# Review of minibinder variants against a bacterial GTP cyclohydrolase

The target was a bacterial GTP cyclohydrolase.

Target sequence: MFIIELSYIRPLDEIDFFMKAHLDFLESQYQQNRFIASGRKVPRNGGIILARADSRETIEQIVALDPFVKNKVAQATIIEFNPTMTLPGFDNLKEPACR

Starting binder sequence: SVEESREALEKFMDAFEELTRDFFDEFPLKIRKIREARQAGNERAAEYWTMRLEMAVDLFETYLDISEKYGQRLLRELERAERGEPN

In silico complex, binder last:
Amino acid sequence: MFIIELSYIRPLDEIDFFMKAHLDFLESQYQQNRFIASGRKVPRNGGIILARADSRETIEQIVALDPFVKNKVAQATIIEFNPTMTLPGFDNLKEPACR
Amino acid sequence: SVEESREALEKFMDAFEELTRDFFDEFPLKIRKIREARQAGNERAAEYWTMRLEMAVDLFETYLDISEKYGQRLLRELERAERGEPN
């Protein structure tokens, strides 16, 4: 499982300019069951995405599609971890990326 | 440099055209979804798609405001570079 940290490297007006395209990208990945949760960092200097993929290479390819990354207004940091403990009802997070 | 500032403006103009087209392509699709839901008597679906259209319009209005400010900033940067001011 992966944590994607987006760190903004351009002014917020450029971030907001690409915001719709970024939200469409997120929606596409949620519909494909690759993204689990996402949100804005506090303070507003980036965002966090919780994701599943079959490999680090796959997650890197997905992240390159993000309009924030493609247009160089954010940089991504990818952290991989193995979820070994979850809240009851979230045990599917311990499984490999689904179809 | 003048070249860097000119390239940034050109990339902005290309992105602005593409993103604006994406907004306009989506509005008729959402309106069609509302009409279809109402014709089927599905008021929950009609209300859902009405909310989605309202959100898309609000986002578009914000996008237009930001696009004007961003474009004006890029023009000012190009003017500074053309006068020989450093980056």

All structures and mutation effects described here were inferred from computational predictions, and none was measured.

## The binder's tail and the charged end of helix 2

The first mutant, N87Q, left the modelled interaction about as strong as in the starting design. Binder position 87 lay in the C-terminal loop, where neither asparagine nor glutamine kept a steady contact with the target. Elsewhere, binder R73 stopped packing against target E14, at no evident cost. The mutation was not kept.

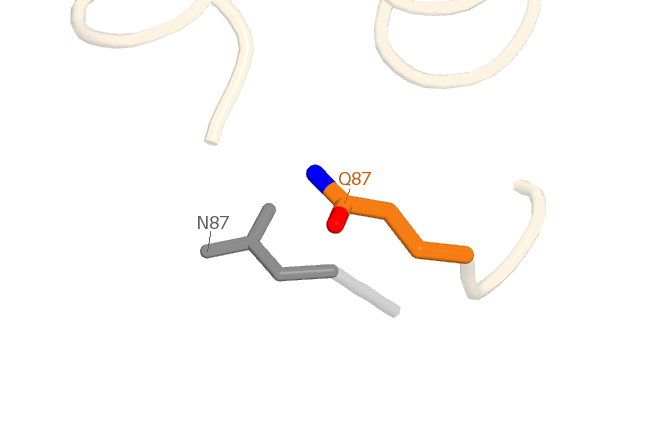
N87Q, with the old binder laid onto the new pose, the old side chain gray and the new one orange; target residues are blue in close-ups, but none is near enough to appear here. These views use one predicted model apiece and draw its polar contacts as dashes; some don't hold up in repeat predictions, and the text doesn't count them.

With R73H, in helix 2, the modelled interface deteriorated sharply. The arginine had formed salt bridges with target D13 and E14 and rested against E14, although it also lay near the like charge of target R10. The mutant could not be placed confidently on the target. Histidine is shorter and mostly neutral, so it probably could not serve the acidic pair, and those salt bridges appeared to outweigh any repulsion from R10.

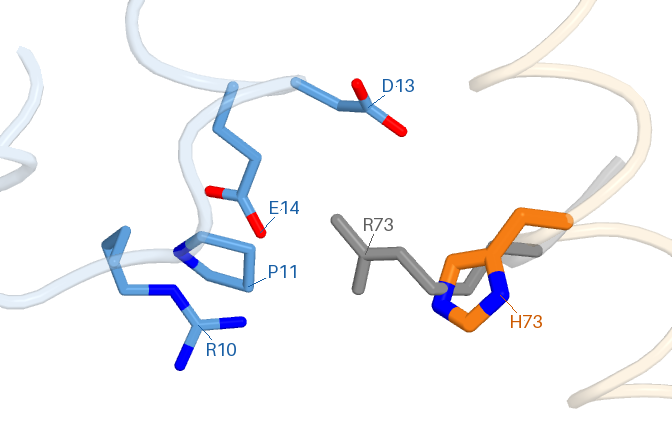
R73H beside target R10, P11, D13 and E14.

## The surface around target F17 and K20

F16I, in helix 1, made the modelled interaction much weaker. Binder F16 had been one of several side chains gathered around target F17, and with isoleucine there the prediction gave no reliable arrangement of the complex. Both residues are hydrophobic, which suggested a problem of shape: isoleucine branches right beside the backbone and may have been unable to reach the target ring in the same way.

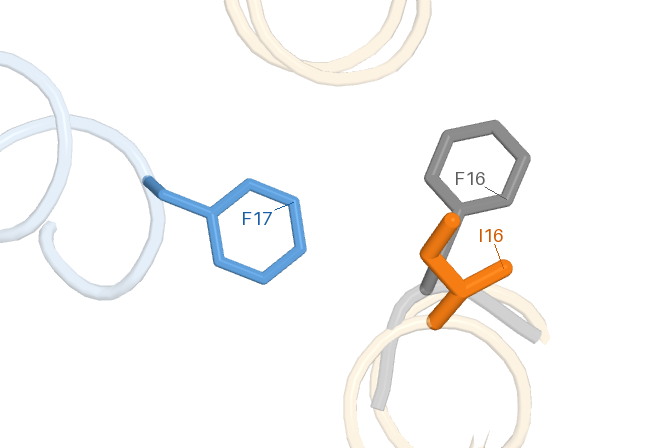
F16I beside target F17.

The modelled interaction also became far weaker with L19N. This helix 1 leucine had lain against both F17 and F18 of the target, whereas the mutant had no dependable binding geometry. Asparagine probably covered the two rings poorly, and its amide would have been costly to bury without a hydrogen-bonding partner.

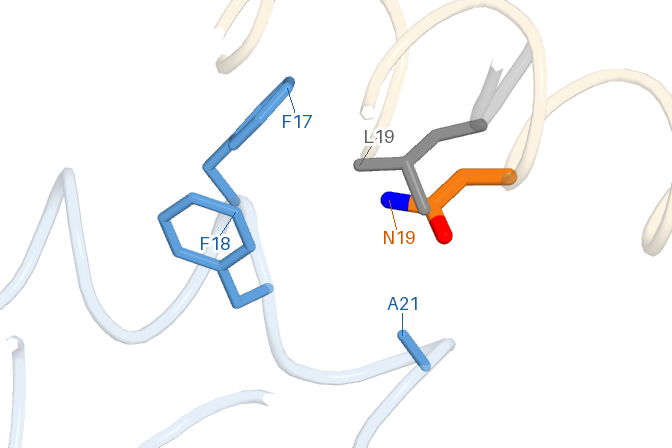
L19N with target F17, F18 and A21.

L19H, at the same position, caused a large deterioration of the modelled interface. Again the complex was too uncertain to show what replaced the leucine's contacts with target F17 and F18. Histidine offered more bulk than asparagine, but it is also polar. Together, the two mutants suggested that this site needed a nonpolar side chain.

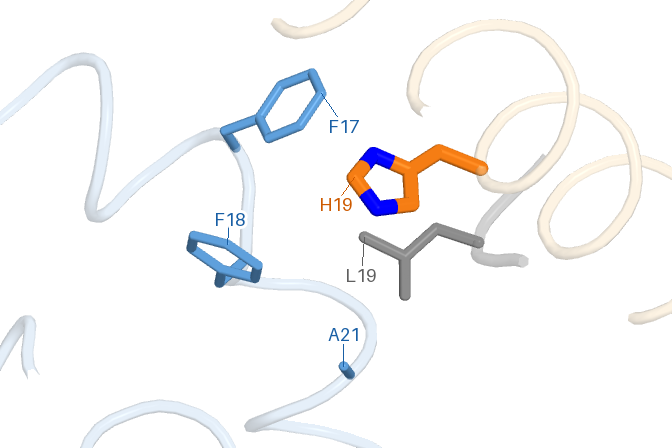
L19H with target F17, F18 and A21.

S67A, in helix 2, weakened the modelled interaction. The serine had touched target F17, and the alanine mutant settled into no confident position. Alanine would ordinarily suit both a helix and an aromatic neighbor, and the serine had shown no hydrogen bond to the target, so the contacts did not explain this result.

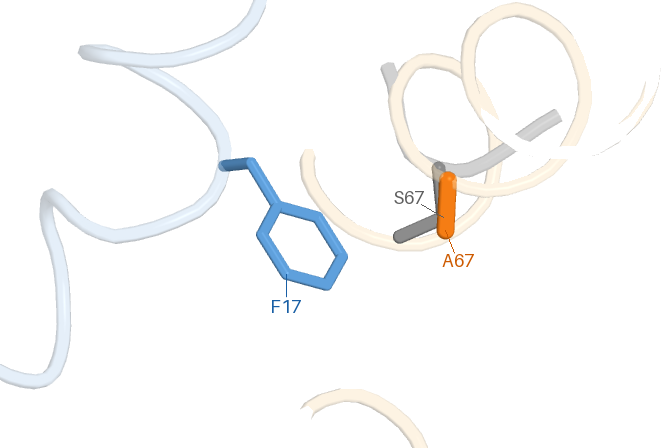
S67A next to target F17.

The modelled interface deteriorated with E26G. In helix 1, binder E26 had made a salt bridge with target K20 while lying close to the negative charge of target D24. Glycine removed both the attraction and the possible repulsion, and the binder's placement became uncertain. The lost salt bridge was a plausible cause, though glycine could also have loosened the helix.

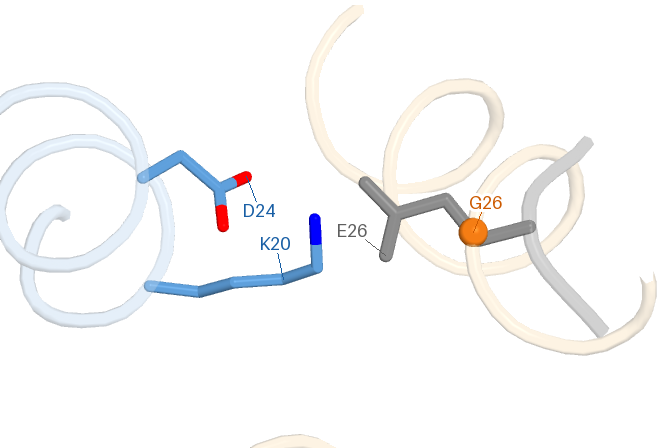
E26G with target K20 and D24.

Y63M left the modelled interaction much weaker. The helix 2 tyrosine had packed against target F17, and no trustworthy complex emerged with methionine. A flexible chain may have been a poor substitute for the broad, rigid surface of an aromatic ring.

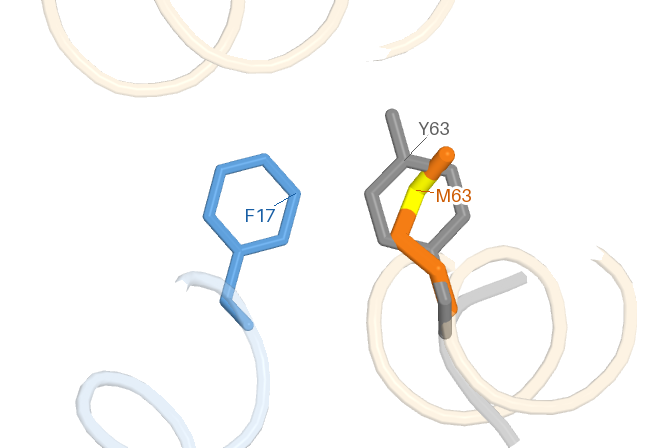
Y63M beside target F17.

With F12M, in helix 1, the modelled interface deteriorated greatly. Binder F12 had been another aromatic partner of target F17, and this mutant could not be positioned reliably either. Methionine preserved the hydrophobic character, so the ring's size or flatness was probably what mattered.

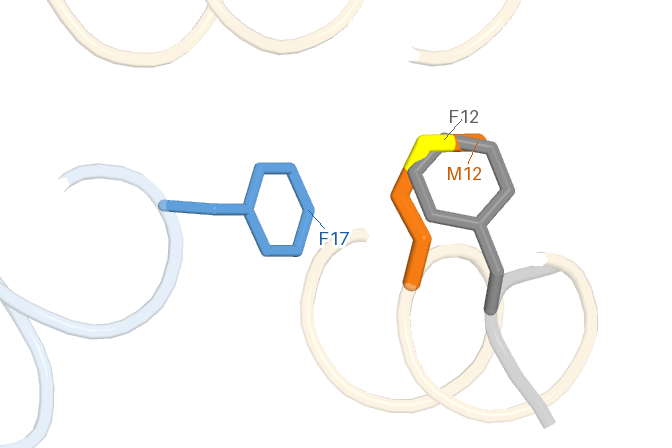
F12M beside target F17.

F16G produced a far weaker modelled interaction. It removed the whole side chain that had met target F17, leaving no well-defined binding mode. A gap in the packing and a more flexible helix 1 could both have contributed. None of the mutations up to this point was retained, and the starting sequence remained the best design so far.

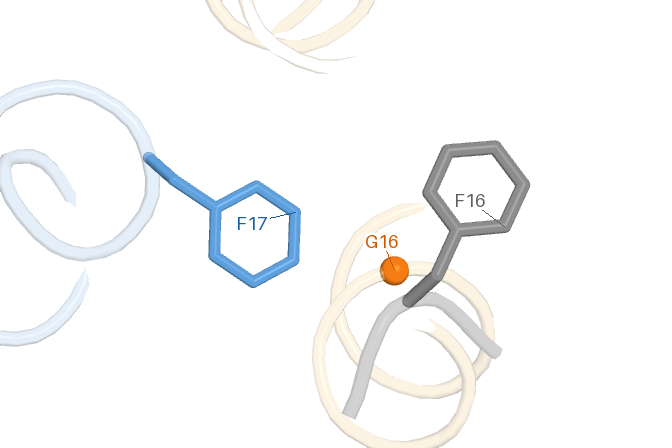
F16G near target F17, with the mutant laid onto the earlier design's pose.

## The borders near target N71 and E14

A15D, in helix 1, made the modelled interaction much stronger. Like the alanine before it, the aspartate lay against target F17 and F18. The contacts changed elsewhere: binder K11 gained a hydrogen bond to target N71, while binder R73 lost its packing against target E14. Because D15 sat about one helical turn from K11, its negative charge may have steered the lysine toward N71, although that link was only an inference. The A15D mutant became the best design so far.

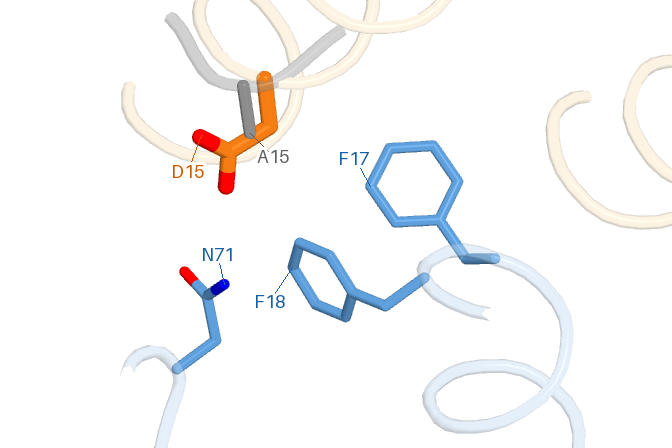
A15D with target F17, F18 and N71.

On that background, D15N weakened the modelled interaction. Asparagine kept the contacts with target F17 and F18 and made its own hydrogen bond to target N71, but the bond from binder K11 to N71 disappeared. Since the two side chains are almost the same size, the comparison pointed to a role for the charge, perhaps in positioning K11. A new direct hydrogen bond did not guarantee a better design, and D15 was kept.

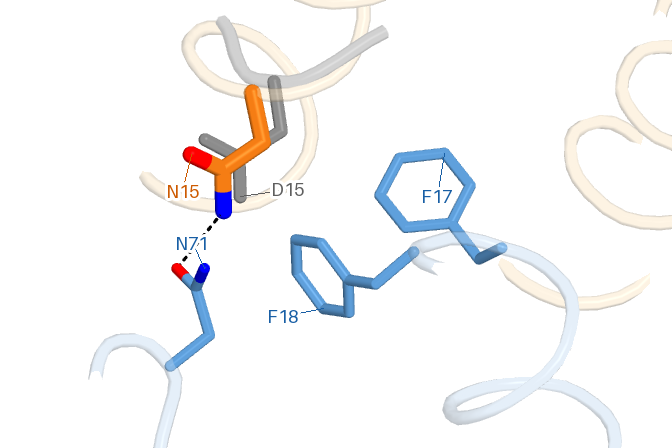
D15N with target F17, F18 and N71.

The modelled interface deteriorated severely with Y70H. In the best design so far, this helix 2 tyrosine had stretched across target D13, E14 and F17, linking the acidic patch to the central phenylalanine. The histidine mutant had no assured placement. Its smaller, more polar ring probably could not cover the same surface.

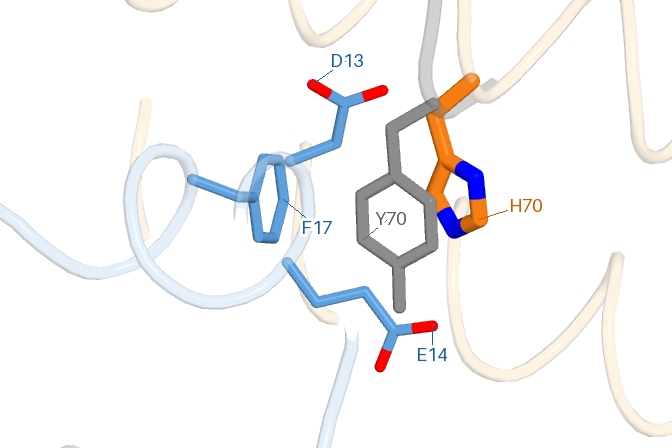
Y70H with target D13, E14 and F17.

D15Y made the modelled interaction far weaker. Where aspartate had fitted against target F17 and F18, tyrosine gave no reliable complex. Aromatic neighbors did not make this a good site for another ring: the tyrosine may have been too large for the space, and it also removed the negative charge near binder K11.

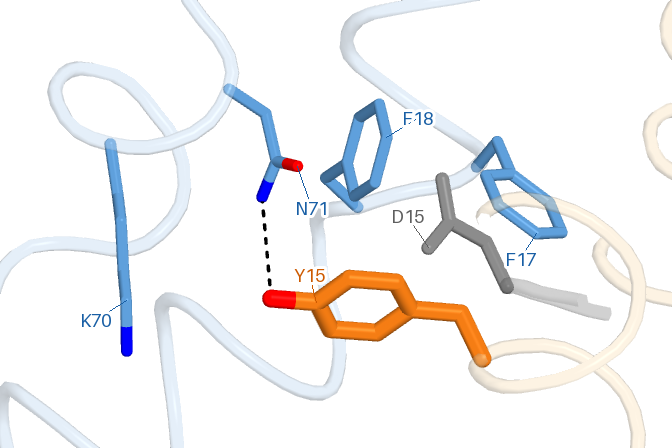
D15Y with target F17, F18, K70 and N71.

D15I likewise brought a steep deterioration in the modelled interface. The prediction was too uncertain to say whether the contacts with target F17 and F18 survived. Alanine, aspartate and asparagine had all given defined complexes, while isoleucine and tyrosine had not, suggesting that position 15 had little tolerance for hydrophobic bulk. The design carrying A15D alone stayed in the lead.

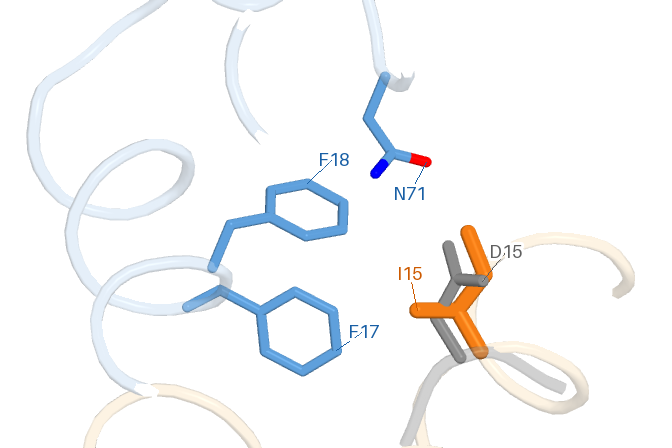
D15I with target F17, F18 and N71.

## The center at target D16 and F17

With I66A, in helix 2, the modelled interface improved greatly. Alanine touched the same target residues as isoleucine had, namely D13, D16 and F17. Further along the helix, binder T62 came into contact with target D16, and binder L59 gained contacts with target M19 and L23. The isoleucine may have acted as a wedge, so that trimming it let helix 2 settle more fully against the target. Alanine's preference for helices could also have helped. A15D/I66A became the best design so far.

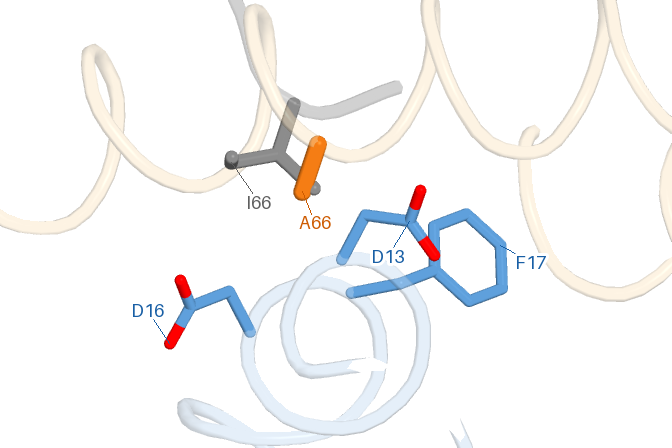
I66A with target D13, D16 and F17.

Adding Y63F left the modelled interface essentially unchanged. Phenylalanine met target F17 as tyrosine had, so the hydroxyl appeared dispensable. Alongside Y63M, which had been made in the starting design, this suggested that the aromatic ring was the useful feature. Y63 was retained.

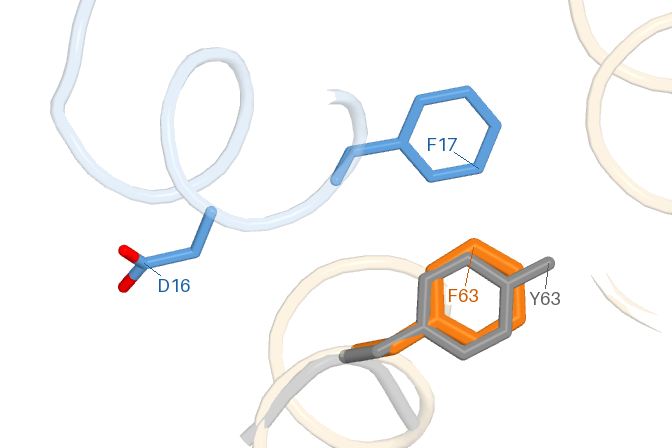
Y63F with target D16 and F17.

The modelled interaction held about steady with F16L, and the mutation was not carried forward. Leucine preserved the contact with target F17, so a ring was not essential at binder position 16 in this design. Leucine branches further from the backbone than isoleucine, which might explain the contrast with F16I. However, F16I and F16G had been made in the starting design, and A15D/I66A may simply have been more tolerant.

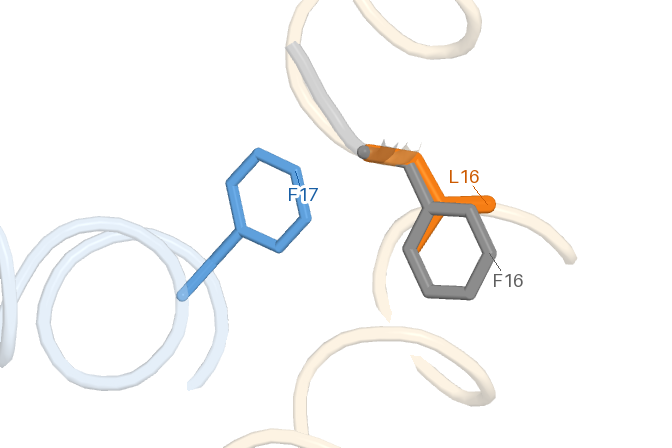
F16L beside target F17.

## The interface as a whole

The best design overall was A15D/I66A, with a confidently predicted interface and a modelled interaction far stronger than that of the starting design.

Final binder sequence: SVEESREALEKFMDDFEELTRDFFDEFPLKIRKIREARQAGNERAAEYWTMRLEMAVDLFETYLDASEKYGQRLLRELERAERGEPN

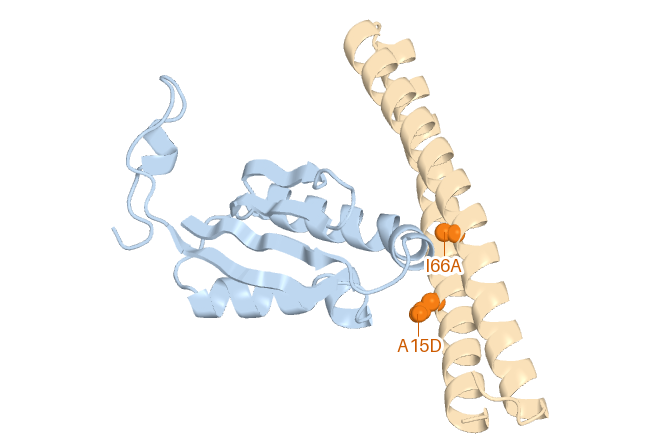
The whole final complex, with the target pale blue, the binder pale orange and the side chains changed by A15D/I66A shown as orange spheres.

The predictions favored a binder that enclosed target F17 with two helices. Aromatic rings suited binder positions 12, 63 and 70, with either tyrosine or phenylalanine serving at 63. Position 16 accepted phenylalanine or, in the final background, leucine, and a nonpolar leucine at 19 covered target F17 and F18. Small side chains mattered too: alanine at 66 came with broader contact from binder L59 and T62, and serine was preferred to alanine at 67 for reasons that remained unclear.

Around that core, the predictions favored arginine at binder position 73 facing target D13 and E14, glutamate at 26 facing target K20, and aspartate at 15, which came with a hydrogen bond from binder K11 to target N71. They disfavored removing those salt bridges, placing polar residues at 19 or bulky hydrophobic ones at 15, and leaving isoleucine at 66. Methionine at 12 or 63, histidine at 70, and isoleucine or glycine at 16 were also predicted to weaken the interaction greatly in the backgrounds where they were tried.